Designing a nanobody against Arabidopsis LURP-one-related 7

How could a nanobody cover a hydrophobic patch while also satisfying the positive charges around it? That was the problem posed by a site on Protein LURP-one-related 7 from Arabidopsis thaliana, where leucines and phenylalanines lay among lysines and arginines.

The target was: MADSETPYHPDPEDLRRIPVDLFASKKLPGLSSGDLGFADSSEHLVFILRKSSSSLKSLLDSSGVPLFSISRLHNGVWELHKGDVEKRKDLVLTVKRTSKRFSKTESEVSFAGESSENLVIKGVPFQKSCTIYSQDSIVAQTSLMYKLRQIYVGRSKFRLTIFPGSIDHSLVVAMVAIFLQG

The starting nanobody, our first baseline, was: ELQLVESGGGLVQAGGSLTVSCAASGFTFDDYAMGWSRQAPGKERELVAGITSGGSTYYADTVKGRFTISRDNAKNTLYLQMNSLKPEDTAMYYCAAEGYFGEWLDYDYWGQGTQVTVSG

Predicted starting complex, target first:
């Protein structure tokens, strides 16, 4: 029980922290045409996702500095490396689809160097639906910003809620970006 | 000019099968999530099926297990295979595109539609 992080037994420090919301949109102040931005509640850019090709993307910080490169292999497995698409460094994680039944998709995240830290992502990528689990705990979850607009609207805009925990927010954003594409 | 052109509609008996197609031009097809919607007379348009640029699919509950969406990125073509058709599937079927990094869908990214009529 103490080794499993559940809503019923949070660390005292976690009780004082709140979830962080990032708002994904293709239209934000300071965002270049063609990029997908992740902004805070004041519309300040935090991360930028930039496409190099259909199989190769960069996750950038708010200043445009490359944090990770995202690549899809021909077998459908996704890789996340540190650094720019031109100078890929260490492999950080892989994402592999493990189940697909009609609209529901499950994927597994495997971190380089430590196989016991796998995460599971579940959702419906086309609907921008995504929940990331660490064992029994929710790491992050997406929601649509415009629930009252039912047909096609808002599919390029969504809210990403990152719950208190130890996983770097840039890794969470990268995993979400991978899952929603594939 | 971005264009989406649907084809393959027609009259089919209940229980039958039909494939509709959507030919796309004027944009980088691989970058777009694609979808099929339908509108029956007197009803609101509904999303039927969707497919991401990476190939993940979505189906409305009313068509799960009967319809299959697919894409051929080399031919810039979207498909909807419809099996076990019911009279309730009678509608105009529309193709649509939503780019991952592009603008949201508007009316210029919809085709003219192809009619599917299921009798019986």
């Amino acid at each position: 029980m103490a080794d499993s992080e559940t809503p019923y037994h949070p660390d005292p420090e976690d009780l004082r922290r709140i979830p962080v919301d990032l708002f994904a949109s293709k239209k934000l102040p300071g965002l270049s045409s063609g990029d997908l931005g992740f902004a805070d509640s004041s519309e300040h850019l935090v991360f930028i996702l930039r496409k190099s090709s259909s199989s190769l993307k960069s996750l950038l910080d708010s200043s445009g500095v490359p944090l990770f490169s995202i690549s899809r292999l021909h077998n459908g497995v996704w890789e996340l490396h540190k650094g720019d698409v031109e100078k890929r460094k260490d492999l950080v994680l892989t994402v592999k689809r493990t189940s697909k039944r009609f609209s529901k998709t499950e994927s597994e995240v495997s971190f380089a160097g430590e196989s016991s830290e796998n995460l599971v992502i579940k959702g419906v990528p086309f609907q921008k639906s995504c929940t990331i689990y660490s064992q029994d705990s929710i790491v992050a979850q997406t929601s649509l910003m415009y629930k009252l607009r039912q047909i096609y609207v808002g599919r390029s805009k969504f809210r990403l809620t990152i719950f208190p925990g130890s996983i770097d927010h840039s890794l969470v954003v990268a995993m979400v970006a991978i899952f929603l594409q594939g | 000019e971005l264009q989406l052109v649907e084809s393959g509609g027609g009259l089919v008996q209940a229980g039958g099968s039909l494939t509709v197609s959507c030919a796309a031009s004027g944009f980088t097809f691989d970058d777009y999530a694609m979808g099929w919607s339908r509108q029956a007379p007197g009803k609101e348009r509904e999303l039927v099926a969707g497919i991401t640029s990476g190939g993940s699919t979505y189906y409305a509950d009313t068509v799960k297990g009967r319809f299959t969406i697919s894409r051929d990125n080399a031919k810039n073509t979207l498909y909807l295979q419809m099996n076990s058709l019911k009279p309730e599937d009678t509608a105009m079927y529309y193709c649509a595109a939503e780019g991952y990094f592009g603008e949201w869908l508007d009316y210029d990214y919809w085709g003219q539609g192809t009619q599917v009529t299921v009798s019986g």

All structures and mutation effects were inferred by computation, not measured. Each design was made from the baseline, the best sequence so far. Residues were numbered sequentially along each chain, not by an antibody convention.

1. For the variant with D31Y in CDR1 and T52N and G55Y in CDR2, predicted affinity probably fell relative to the baseline. These mutations added two aromatic rings and removed an acid. Neither sequence could be placed reliably on the target, so contacts offered no explanation, and the baseline stayed.

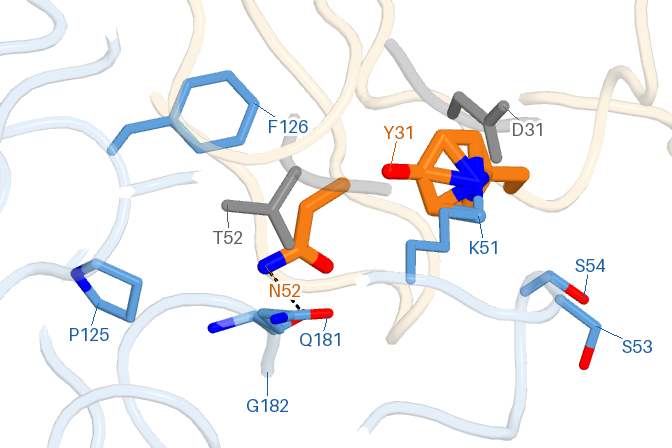
T52N and D31Y are shown near target K51, S54, F126 and Q181, with old side chains gray, new ones orange and target residues blue. Only one of the repeated predictions is pictured each time, with dashes for its possible hydrogen bonds; the description keeps to bonds found in a majority of the models.

2. G50H in CDR2, with E98W and W104E in CDR3, was computed to be probably a worse binder. The design added bulk at position 50 and made an acid and a tryptophan trade places. Its position on the target was again too uncertain to interpret, and the mutations were dropped.

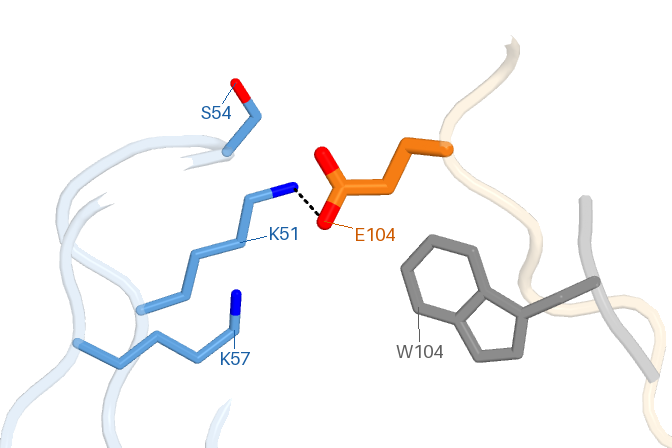
W104E is shown near target K51, S54 and K57, with the old binder overlaid on the new pose.

3. The sequence containing G99P, L105S and Y107F, all in CDR3, was predicted to bind more tightly. A credible interface now appeared, with binder F107 against target F126 and binder S105 against target R155. Binder P99 made no lasting contact, though proline may have restrained the loop. Pairing two phenylalanines made hydrophobic sense, but no mutation was isolated, and all three entered the baseline.

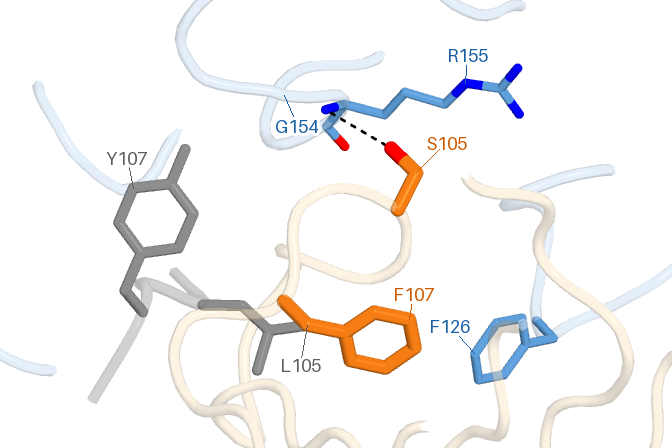
L105S and Y107F are shown in an overlay near target F126, G154 and R155.

4. Modelled binding with T57Q in CDR2 and G102T in CDR3 worsened. Binder T57 had hydrogen-bonded to target K100, which glutamine only grazed. Binder T102 gained contact with target F126 and a backbone hydrogen bond to target K128, but elsewhere binder D31 lost its salt bridge to target K51, and binder F101 left target L49. Replacing a flexible glycine may have disturbed the loop's fit. Neither mutation was kept.

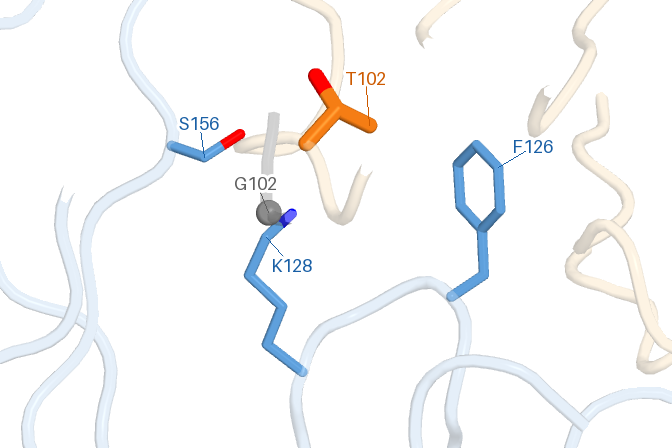
G102T is shown in an overlay near target F126, K128 and S156.

5. For the CDR3 variant with E98D, P99E and Y100L, predicted affinity stayed about level. The acid at 98 switched its salt bridge from target K128 to K26, and the new acid at 99 paired with target K51. Binder Y100 had rested against target K51, K57 and Q181, hydrogen-bonding to the last, whereas leucine kept only K57. New charge pairs may have offset the lost ring, and the baseline stood.

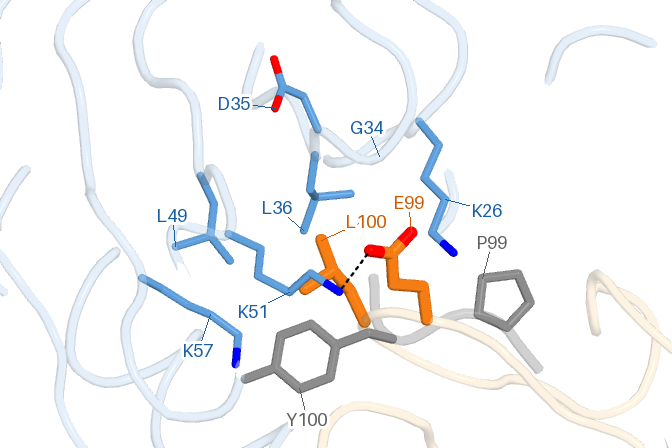
Y100L and P99E are shown near target L36, L49, K51 and K57.

6. D31S in CDR1, with P99R and Y100L in CDR3, came out as probably a neutral change in computed binding. Position 31 traded its salt bridge with target K51 for a hydrogen bond to the backbone of target S54. Binder R99 brought a like charge close to target K51, while binder L100 lay against target L36 and K57. New hydrogen bonds from CDR2 perhaps compensated for the poorer electrostatics. Nothing was carried forward.

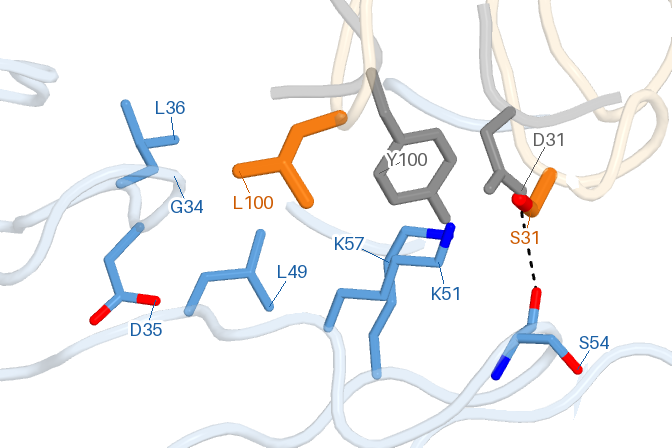
Y100L and D31S are shown near target L36, K51, S54 and K57.

7. The sequence containing E98D and P99Q in CDR3 was expected to bind more tightly. The shorter acid again exchanged target K128 for K26, and glutamine hydrogen-bonded to the backbone of target G34, where proline had offered no stable contact. Binder E103 also settled against target K128. Unlike design 5, this one combined D98 with a neutral residue at 99 and a ring at 100, which may explain the difference. Both mutations joined the baseline.

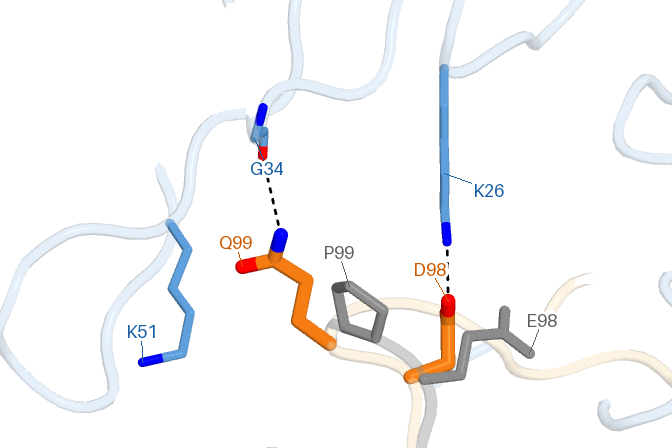
P99Q and E98D are shown in an overlay near target K26, G34 and K51.

8. Predicted binding with Q99S, E103D and D106E in CDR3 worsened. Serine lost the hydrogen bond to target G34, and the shortened acid at 103 gave up its salt bridge with target K128 for a hydrogen bond to the backbone of target S156. Binder E106 gained a salt bridge to target K27, but binder F101 and F107 parted from target F158 and F126, respectively. Reduced reach and lost aromatic contacts plausibly outweighed that gain, and the baseline remained.

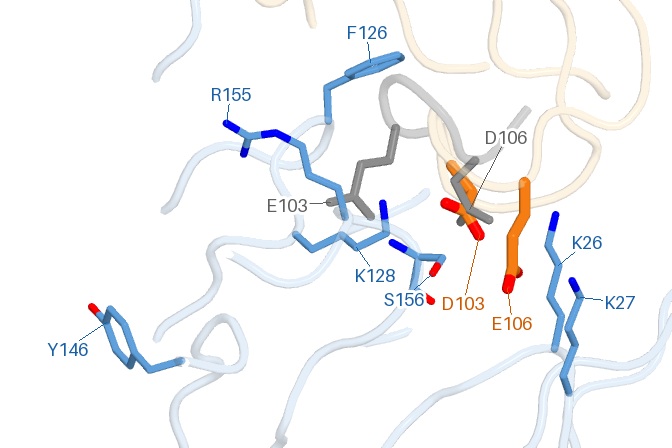
E103D and D106E are shown near target K26, K27, K128 and S156.

9. For the variant with A97K, Q99E and D106S in CDR3, computed affinity fell sharply. Previously, binder A97 had made no consistent contact, Q99 had bonded to target G34, and D106 had skimmed target K26 and K128. The new complex was too uncertain to supply contacts. Adding a lysine and removing an acid near a basic surface may have hurt, despite the new glutamate. The design was set aside.

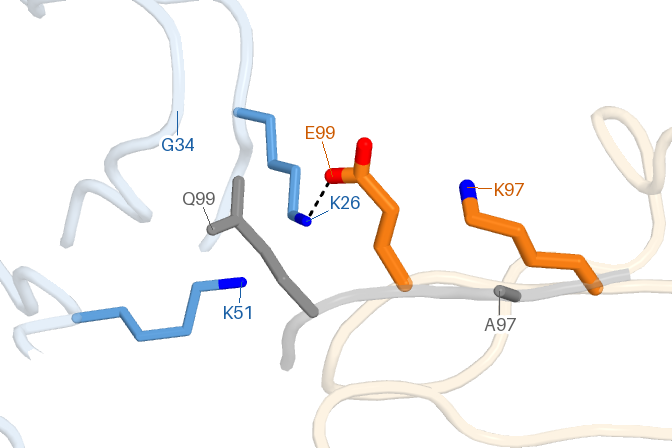
Q99E and A97K are shown near target K26, G34 and K51.

10. F101L, S105D and D106Y in CDR3 gave what was predicted to be a far worse binder. Binder F101 had nestled among target L36, K128, F158, A177, L180 and Q181, whereas leucine reached only L36, L49 and Q181, and the nanobody shifted. Binder D105 found a salt bridge with target K147, while binder Y106 had no regular partner. An underfilled hydrophobic pocket was a plausible cause, though not an isolated one. The baseline was unchanged.

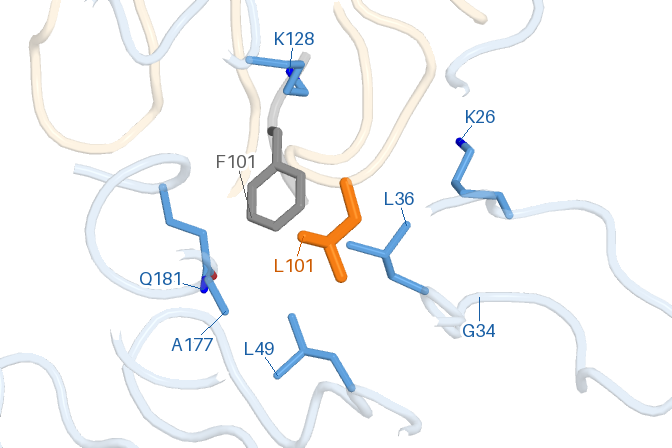
F101L is shown near target L36, L49, K128, A177 and Q181.

11. The sequence containing F101W and W104Y in CDR3 was modelled as binding more loosely. Tryptophan at 101 kept target L36, K128, F158 and L180 but lost A177 and Q181, and neighbouring binder Y100 no longer lay against target G34 and D35. Position 104, previously unengaged, only brushed target G154. The larger ring may have fitted the pocket less well, and both mutations were discarded.

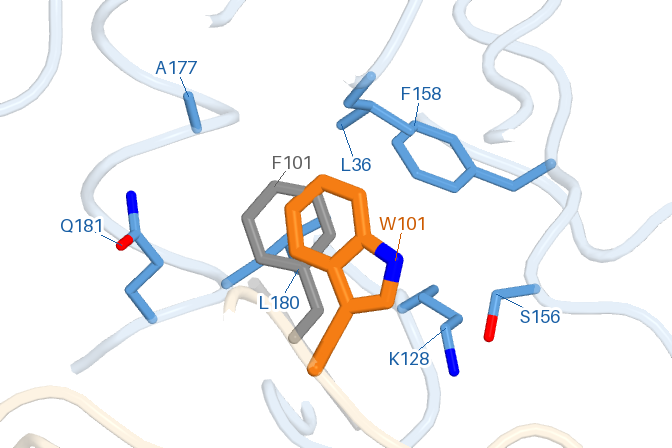
F101W is shown near target L36, K128, F158, A177, L180 and Q181.

12. Predicted binding with S53E in CDR2 and Y100W and W104L in CDR3 improved greatly. Tryptophan at 100 kept most of tyrosine's neighbours, added target K26, R50 and K51, and made a backbone hydrogen bond to target K157. A broad indole suits both leucines and the long carbon stems of lysines, so it was a plausible contributor. Binder E53 kept a backbone hydrogen bond to target R72 but touched target Q181 without serine's hydrogen bonds, and binder L104 made only glancing contact. All three mutations entered the baseline.

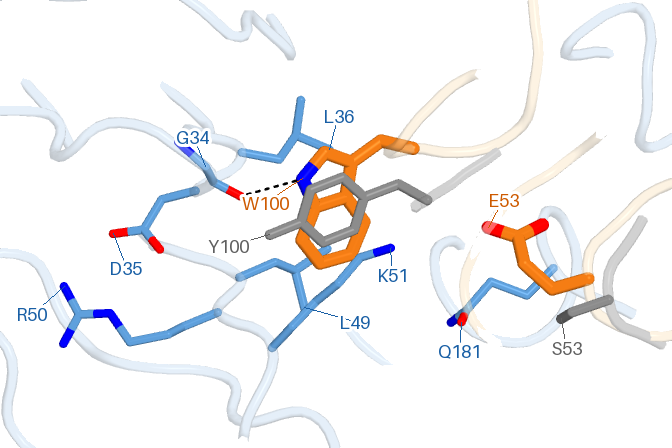
Y100W and S53E are shown near target G34, L36, L49, R50, K51 and Q181.

13. For the CDR3 variant with E103T and L104W, expected affinity fell. Binder E103 had formed a salt bridge with target K157, whereas threonine simply leaned on target R155, and binder G102 lost its backbone hydrogen bond to target K128. Tryptophan at 104 made fuller contact with target Q127, apparently without making up for those losses. The baseline was retained.

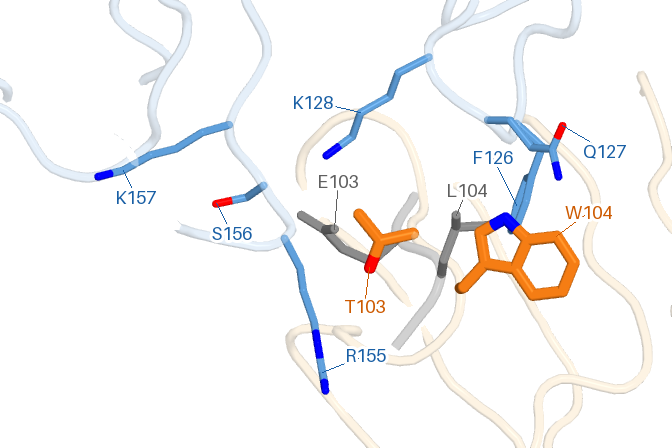
E103T and L104W are shown near target Q127, K128, R155 and K157.

14. L104W alone was computed to be probably a neutral change. Where leucine had grazed target F126 and Q127, tryptophan rested on Q127 and R155, while binder E53 exchanged target R72 and Q181 for a salt bridge with K57. The baseline kept its leucine. This result pointed to E103T as the liability in design 13, and to Y100W, S53E or both as the source of the gain in design 12.

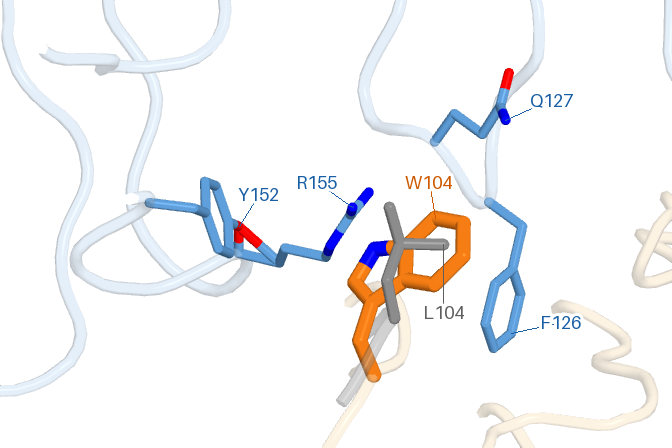
L104W is shown near target F126, Q127, Y152 and R155.

The best overall was design 12, which had a confidently modelled interface and was predicted to bind far better than the start. It carried S53E, E98D, G99Q, Y100W, W104L, L105S and Y107F.

Its sequence was: ELQLVESGGGLVQAGGSLTVSCAASGFTFDDYAMGWSRQAPGKERELVAGITEGGSTYYADTVKGRFTISRDNAKNTLYLQMNSLKPEDTAMYYCAADQWFGELSDFDYWGQGTQVTVSG

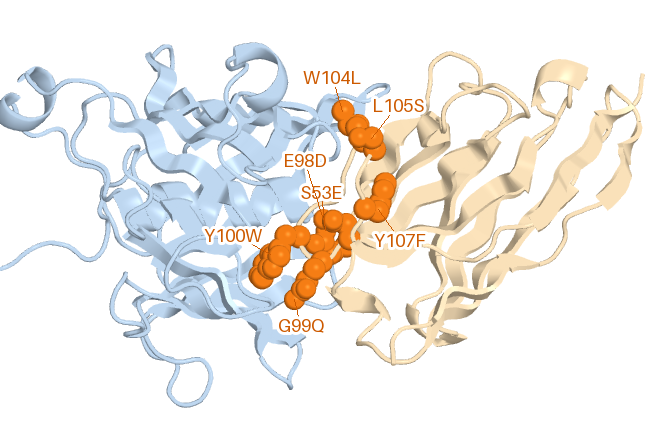
The whole final complex is shown with the target pale blue, the binder pale orange and side chains that differ from the start as orange spheres.

So what did this target want? The predictions favored an aromatic core in CDR3, with binder W100 spread across leucines and lysines and F101 in the pocket formed by target L36, F158, A177 and L180. A second cluster gathered binder F107, Y58, T52 and framework L47 around target F126. Acids met the surrounding lysines: binder D31 paired with target K57, D98 with K26 and K157, E103 with K157, and D108 with K26. Binder Q99 and G102 supplied backbone hydrogen bonds, while the small CDR2 residues T52, G54 and S56 bonded to the target's C-terminal backbone.

The predictions disfavored designs that resized binder F101, replaced G102 with a branched residue, shortened or neutralized E103, or put lysine at 97, although each of those mutations came with others. Position 104 accepted either leucine or tryptophan. Overall, they favored well-fitted rings at the centre, bordered by acids that could reach the target's lysines.